Designing a minibinder against an EthD domain-containing protein

The target is an EthD domain-containing protein from Sphingomonadales, and the sequence used here may be just one domain of it.

Target sequence: MAKHILLALTNPVEGRDAEYNDWYNNVAYPTYKSLPGLVPLGRFKAIDVPHMFPFEMDNQFQYLSMYYFESDDAIAFMERIKATFAERPEYVFSQDIDQSRFFEPIFVALGDVNFEPIDRYEALKR

The binder is an 89-residue minibinder with three helices.

Starting binder: HFRFFRSFWFLRVLNSRGGSRESRDRLARWLELDIKLGMNQFRSLLEQYKESVANGDSPERTQYLLKQLIRTARQLIELMAELQRVRSQ

Backbone model:
């Protein structure tokens, strides 16, 4: 099965960061974590750093959630995920998330990638 | 620019994999799921709007919720129209 990552690139509604993060941490992320076949890789916040290269686009997203999955048909996998969401009427978007700046791209691995857990203590000892 | 159909690129990818019955069935199934998800969202927004009115929230908050409700309804109407078009092929 091919290895994939799903990125959830999101923004809070302006001025609603605290409410957005409360909802995300207590509702959205646990919901995604409960989905069959998705392996959560964590949540991240964008930092403001200068562009490395002059042709770079500006980052449009303040937050990232990363997920890993394996599938022979990513569209069928995502169809099953959508069906699971559809069966959970309690999973709805907060009004604190800016739906006009929301993007969930999926990428397939081009070669050999390693998403196996690396014990952080072992990695840090090295 | 209508940004309403920003996600239609993905739906066109499903459709462009062929004119086969299997491709159309998968697209129809995907649209059915989007409609179900949108209905869940619409129901939640309606409850939030009713609560906002009942609690006497600011007009700005109440009108924001109404705009989101209307946006969701428009998205549902377009999804239903697309599903009908796909099923008639």
């Amino acid at each position: 099965m091919a290895k994939h990552i799903l990125l959830a690139l999101t923004n809070p509604v302006e001025g609603r960061d605290a409410e957005y993060n409360d909802w995300y941490n207590n509702v959205a992320y646990p919901t995604y974590k409960s989905l069959p076949g998705l392996v959560p890789l964590g949540r991240f916040k964008a930092i403001d750093v200068p562009h490395m290269f002059p042709f770079e686009m500006d980052n449009q997203f303040q937050y990232l959630s990363m997920y890993y999955f394996e599938s022979d048909d990513a569209i069928a996998f995502m169809e099953r995920i959508k069906a699971t969401f559809a069966e959970r009427p309690e999973y709805v978007f907060s009004q604190d998330i800016d739906q006009s700046r929301f993007f969930e791209p999926i990428f397939v691995a081009l070669g050999d990638v390693n998403f196996e857990p690396i014990d952080r203590y072992e990695a840090l000892k090295r | 620019h209508f940004r309403f159909f920003r996600s239609f690129w993905f739906l066109r990818v499903l459709n462009s994999r062929g004119g086969s019955r299997e491709s159309r069935d998968r697209l129809a199934r995907w649209l059915e799921l989007d409609i179900k998800l949108g209905m869940n969202q619409f129901r939640s927004l309606l409850e939030q709007y009713k609560e906002s009115v009942a609690n006497g929230d600011s007009p700005e908050r109440t009108q924001y919720l109404l705009k989101q409700l209307i946006r969701t309804a428009r998205q549902l109407i377009e999804l239903m129209a697309e599903l009908q078009r796909v099923r008639s092929q």

The site on the target has a helical part, running from I75 to A86 and including the charged E79 and K82, and a loop part that includes D73 and the stretch from P89 to S100. The binder's second helix lies along both parts, while its third helix sits by the target's Q95.

All structures and binding changes here are a model's predictions, and none is measured. Each mutant is built on the best design so far, called the reference, and compared with it. Edits always refer to binder residues.

The first mutant combines W30I, L37I and Q68N, which may render the binder more potent than the starting design. In the second helix, W30 lies against the target's I75, M78, E79 and K82, whereas the smaller I30 keeps only E79 and K82. I37 meets the target's K82, F85 and A86, just as leucine does. In the third helix, Q68 has no lasting partner, but the shorter N68 hydrogen-bonds to the target's Q95. The binder's R26 also gains a salt bridge to E79. The new polar contacts may outweigh the lost tryptophan surface, though no single edit can be credited. This mutant becomes the reference.

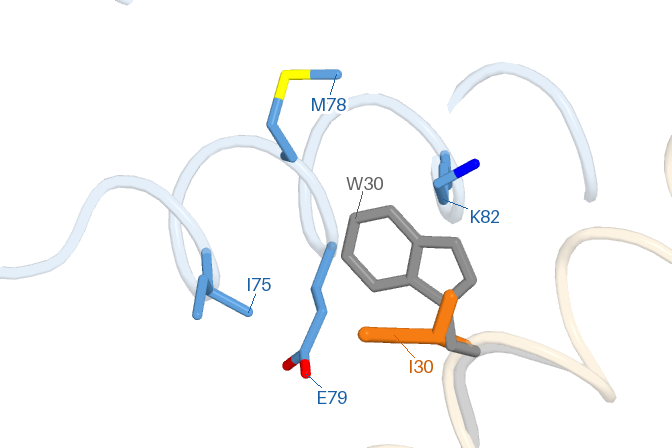
W30I beside the target's I75, M78, E79 and K82, with the old side chain gray, the new one orange and target residues blue. Here and below, any dashes link polar atoms that lie close in one sampled model; the text goes by what most predictions agree on, which may be fewer bonds.

With N40H, binding is expected to stay level with the reference. In the second helix, both asparagine and histidine hydrogen-bond to the backbone of the target's A86 and rest against P89. The ring adds some packing on A86, apparently to little effect, and N40 stays.

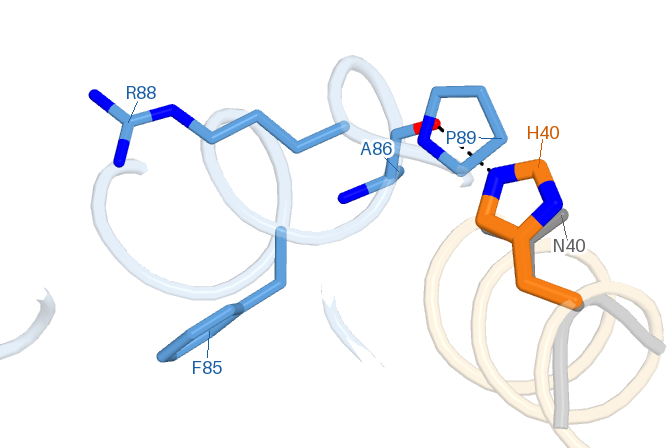
N40H near the target's F85, A86, R88 and P89.

L45N yields a binder predicted to be tighter. Leucine at this second-helix position merely leans on the target's Q95, while asparagine hydrogen-bonds to it. An amide can both donate and accept hydrogen bonds, so it is plausibly a better partner for glutamine than a hydrocarbon is. Elsewhere, the binder's N40 gains a bond to the backbone of F85, and its R61 forms a salt bridge with D96. The edit is carried forward.

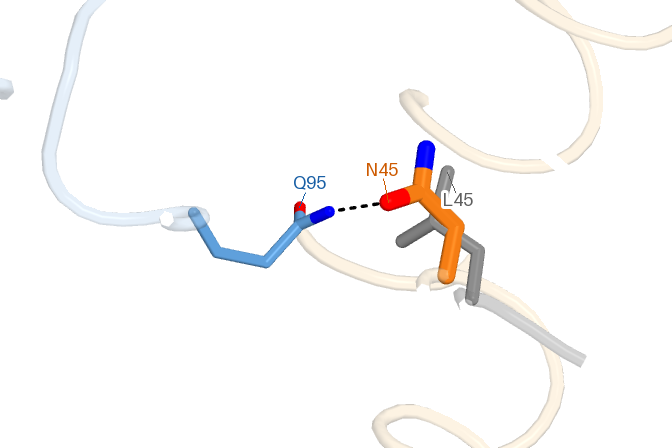
L45N beside the target's Q95.

For R6E with I37L, the computed result is a loss relative to the reference. R6, in a loop near the binder's N-terminus, hydrogen-bonds to the backbone of the target's E104 and touches P105. Glutamate does neither, and its charged side chain cannot donate such a bond. L37 keeps the same partners as isoleucine, although the bond from the binder's N40 to F85 disappears. Either edit could be responsible, and both are dropped.

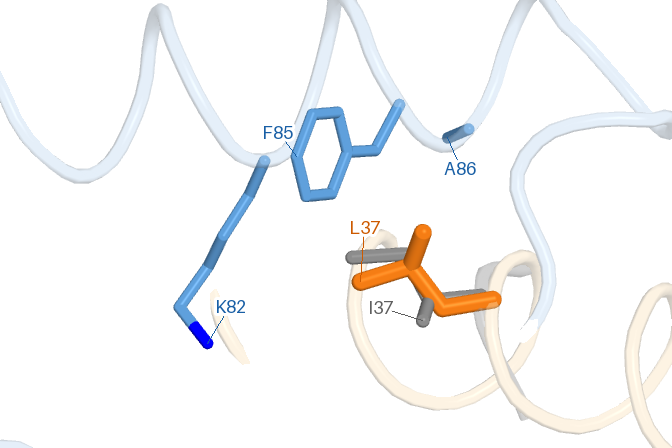
I37L beside the target's K82, F85 and A86.

R3M may leave the binder as potent as the reference. Neither side chain at this loop position has a settled contact with the target, which probably explains why removing the charge matters little. The binder's R71 comes to lie against the target's Q99, but the edit is not kept.

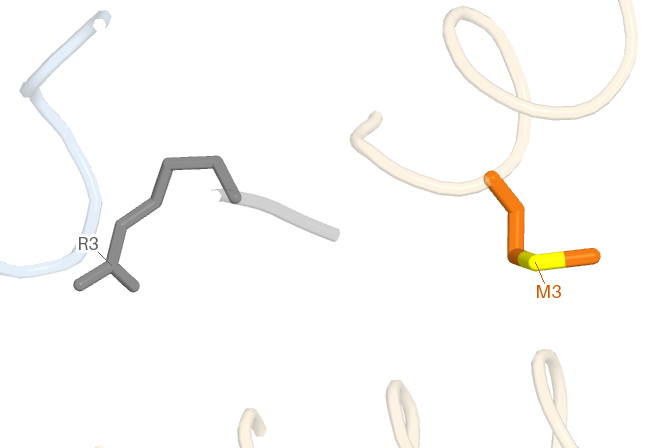
R3M, with the old binder laid onto the new pose and no target residue close enough to draw.

Once F42Y and S44A are made together, binding is expected to increase. Both sit in the second helix, where position 42 stays off the target with either ring. Position 44 rests on the target's V92 before and after, but alanine offers that nonpolar neighbor a plain methyl group, and it generally favors a helix more than serine does. The binder's N45 also gains a hydrogen bond to Q99. Any of this may contribute, and the pair enters the reference together.

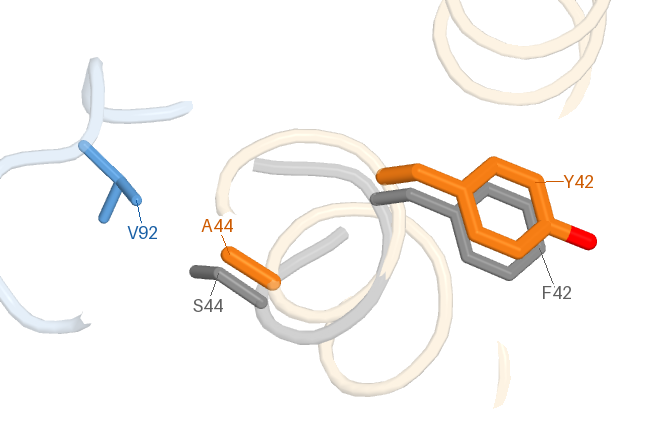
S44A and F42Y, shown with the target's V92.

Y64Q yields a binder predicted to be equivalent to the reference. In the third helix, tyrosine touches the target's V13. Glutamine preserves that contact and adds a hydrogen bond to the backbone of Q95. The aromatic ring therefore seems dispensable, yet the added bond brings no net benefit, and Y64 stays.

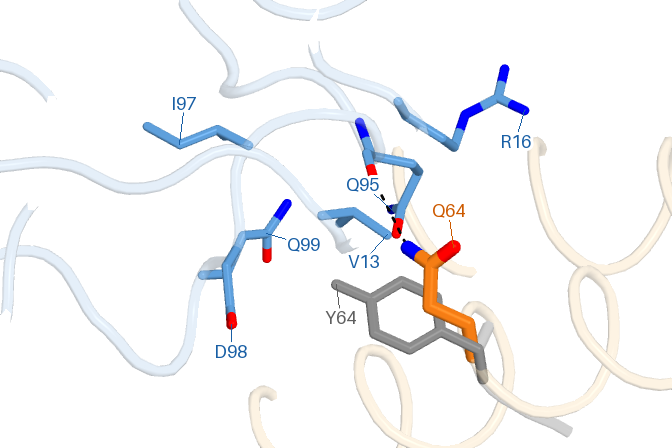
Y64Q among the target's V13, R16, Q95, I97, D98 and Q99.

For R26V, I37Y and Q41V together, the prediction is a large loss. All three lie in the second helix. R26 forms salt bridges with the target's D73 and E79 and lies against I75, whereas valine only grazes I75. Tyrosine at 37 keeps F85 but gives up K82 and A86. Valine at 41 keeps V92 but loses glutamine's packing on F93 and its hydrogen bond to that residue's backbone.

The binder shifts on the target, perhaps because the bulky ring fits poorly just as polar anchors are removed on either side. Its R17 and R29 pick up the salt bridges to D73 and E79, evidently without making up the difference. The reference stands.

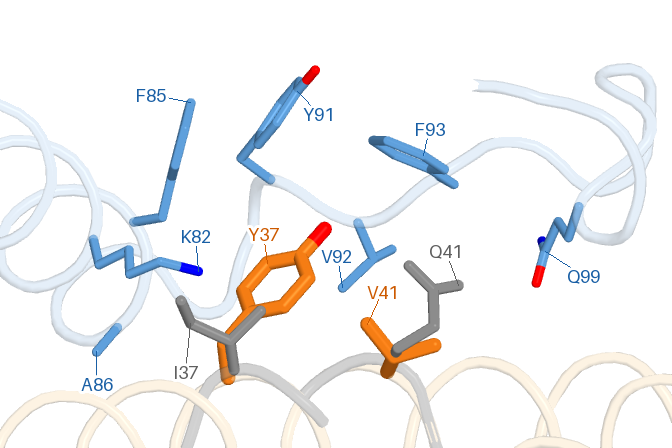
I37Y and Q41V near the target's K82, F85, A86, Y91, V92, F93 and Q99.

N45L may render the binder less potent. Restoring leucine trades hydrogen bonds to the target's Q95 and Q99 for simple packing on Q95, and the binder's Q48 and R71 lose packing on Q95 and S100, respectively. New salt bridges elsewhere do not appear to compensate. Position 45 has now been changed alone in both directions, and both comparisons favor asparagine, which is retained.

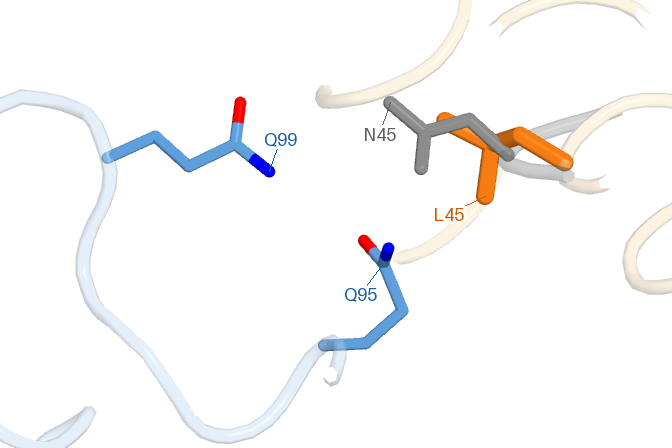
N45L beside the target's Q95 and Q99.

With S23G, binding is expected to match the reference. This second-helix position has no persistent target contact as either residue. Glycine can destabilize a helix, but no cost to binding shows here, and the edit is set aside.

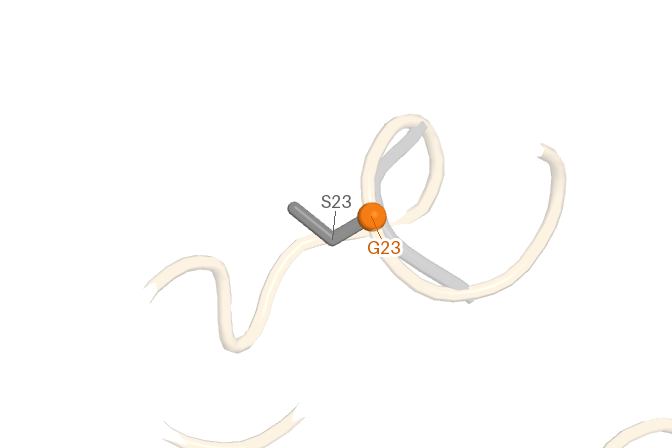
S23G, with no target residue near enough to draw.

R26A, Q41L and R71M, applied together, yield a binder predicted to be looser. Alanine at 26 loses all contact with the target, including the salt bridges to D73 and E79. Leucine at 41 still covers V92 and F93, but its side chain cannot hydrogen-bond to the F93 backbone. In the third helix, methionine at 71 keeps arginine's packing on Q99 and S100. The binder's N45 and N68 also lose their bonds to Q95, and N40 its bond to A86. Much of the packing survives while polar contacts go, which suggests that packing alone is insufficient here. None of these edits is kept.

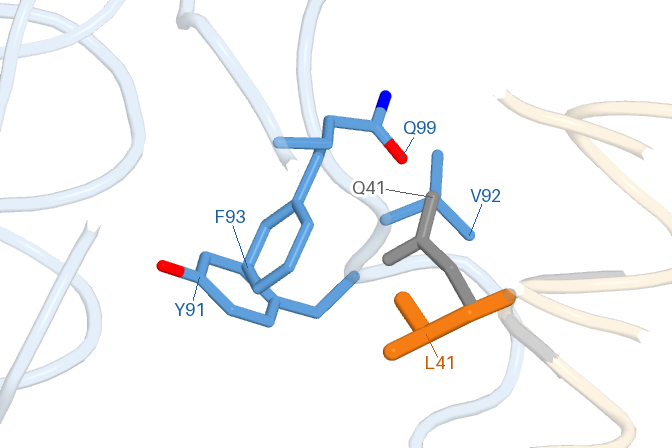
Q41L near the target's Y91, V92, F93 and Q99.

For F2M with N68H, the modelled result is a loss. F2, in the binder's N-terminal loop, rests on the target's F103, and methionine lets go of it. H68 hydrogen-bonds to and packs against both Q95 and Q99, where asparagine bonds only to Q95, but the binder's N45 loses its bond to Q99. The cost may lie in the lost aromatic pairing or in histidine competing with N45. Richer contacts at one position do not guarantee a better interface, and the reference is unchanged.

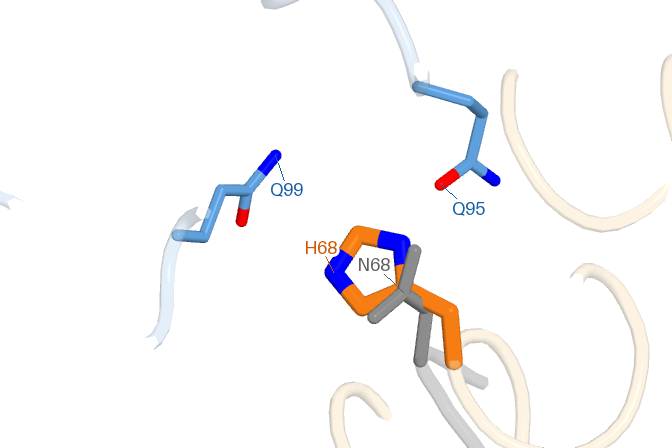
N68H beside the target's Q95 and Q99.

G18A may leave potency where it is. This loop residue makes no regular contact with the target, with or without the added methyl group, so the lack of effect is unsurprising. G18 remains.

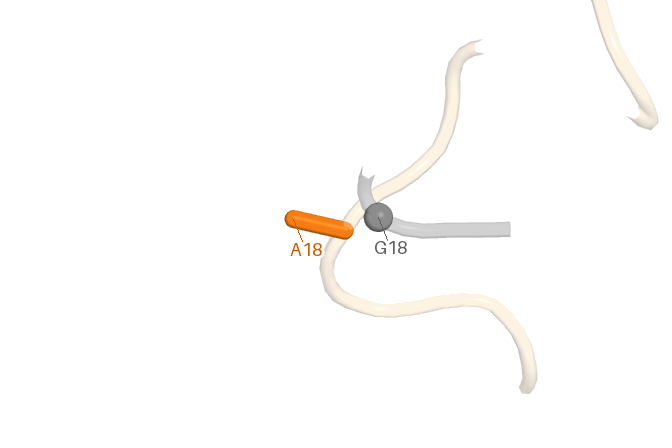
G18A, with no target residue within drawing range.

Once L33V, I37L and R71K are combined, binding is expected to fall sharply. In the second helix, the shorter V33 still meets the target's K82 and A83 but no longer reaches E79, while L37 keeps the partners of isoleucine. K71 preserves the positive charge, yet only brushes Q99 and leaves S100. The binder's R26 also loses D73 and I75, and its I30 loses K82. Each edit looks conservative, but together they seem to unseat the binder from the target's helix, and all are discarded.

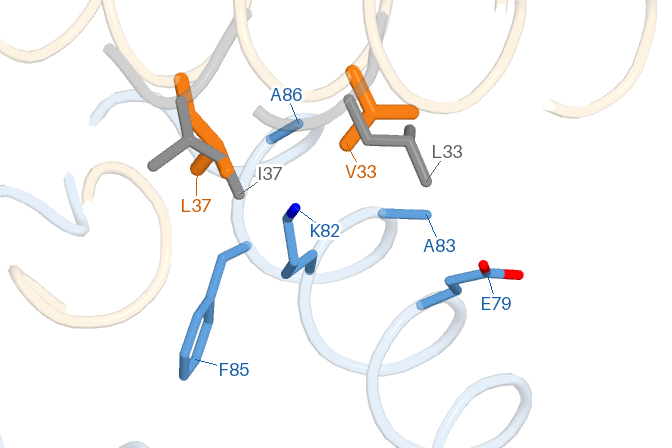
I37L and L33V against the target's E79, K82, A83, F85 and A86.

R26L with I30S yields a binder predicted to be much looser. Leucine at 26 makes no stable contact, so the salt bridges and the packing on the target's I75 vanish. Serine at 30 hydrogen-bonds to E79 and K82 instead of packing on them, and the binder's D34 stops packing on K82. Exposed hydrogen bonds compete with water and may be a poor substitute for covering those long side chains, although the loss of R26 could itself explain much of the result. Neither edit goes forward.

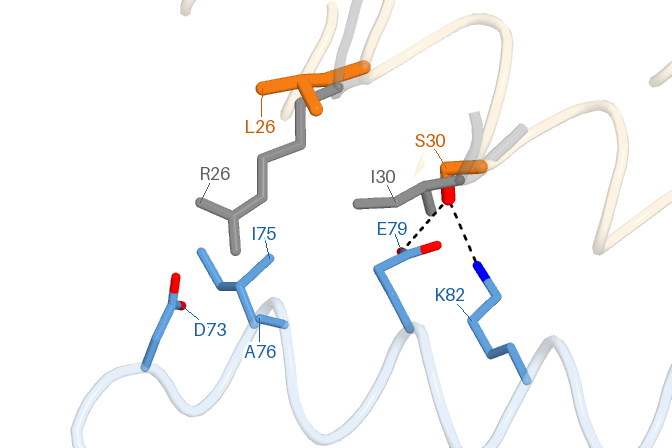
I30S and R26L near the target's D73, I75, A76, E79 and K82.

For Q41H, R61L and R71I, the computed result is a loss. Histidine at 41 covers the target's V92 and F93 but, despite being polar, misses the backbone hydrogen bond. In the third helix, leucine at 61 removes a positive charge close to the target's R16 and makes no contact of its own. Isoleucine at 71 keeps S100 but not Q99, and the binder's R26 loses its salt bridge to E79. Any relief of charge repulsion seems to be outweighed, so the reference stands.

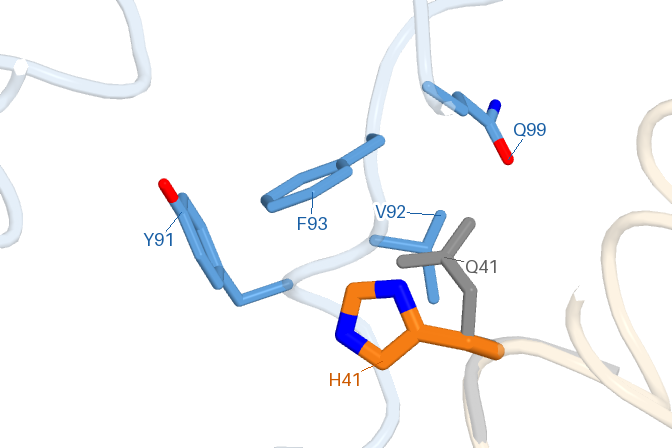
Q41H near the target's Y91, V92, F93 and Q99.

N68G with R71Q may render the binder less potent. Glycine has no side chain to bond with the target's Q95, and glutamine at 71 holds neither Q99 nor S100. The binder's unedited N45 loses its bonds to Q95 and Q99 too, suggesting that the residues facing this loop support one another. Both edits are left behind.

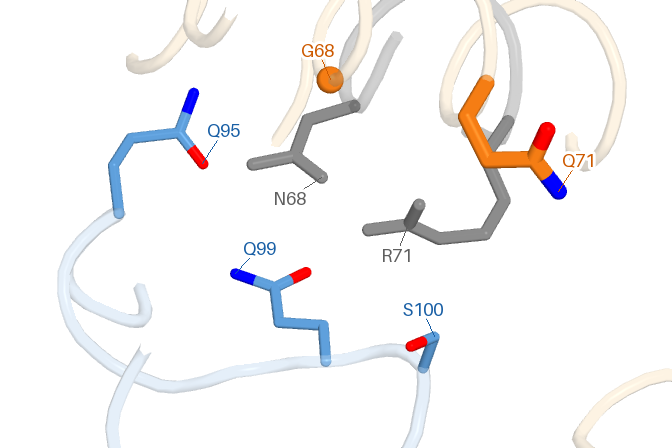
N68G and R71Q near the target's Q95, Q99 and S100.

The best design overall is the reference reached with F42Y and S44A, which also carries W30I, L37I, L45N and Q68N. It is predicted to bind far better than the starting design, and its interface is modelled with confidence.

Final binder: HFRFFRSFWFLRVLNSRGGSRESRDRLARILELDIKIGMNQYRANLEQYKESVANGDSPERTQYLLKNLIRTARQLIELMAELQRVRSQ

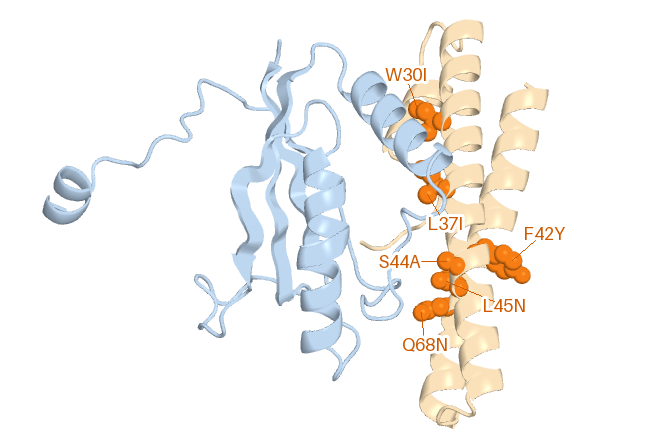
The whole final complex, with the target pale blue, the binder pale orange and side chains that differ from the start as orange spheres.

Against the target's helix, the predictions favor charged anchors alongside medium-sized aliphatic side chains. The binder's R26 pairs with D73 and E79, D34 pairs with K82, and I30, L33 and I37 cover the surface from E79 to A86. Against the loop, they favor amides. The binder's N40 and Q41 bond to the target's backbone, with histidine tolerated at 40, while N45, Q48 and N68 gather around Q95. Asparagine at 45, which also reaches Q99, has the clearest support. A small A44 on V92, a long R71 across Q99 and S100, and an aromatic F2 on F103 round out the favored arrangement.

The predictions disfavor leucine at 45, and mutants that replace R26, Q41, N68 or R71, shrink 30 or 33, or put leucine or tyrosine at 37. Apart from position 45, those warnings come from combined edits, so individual blame remains uncertain. The single edits tried at 3, 18, 23 and 64 make little predicted difference.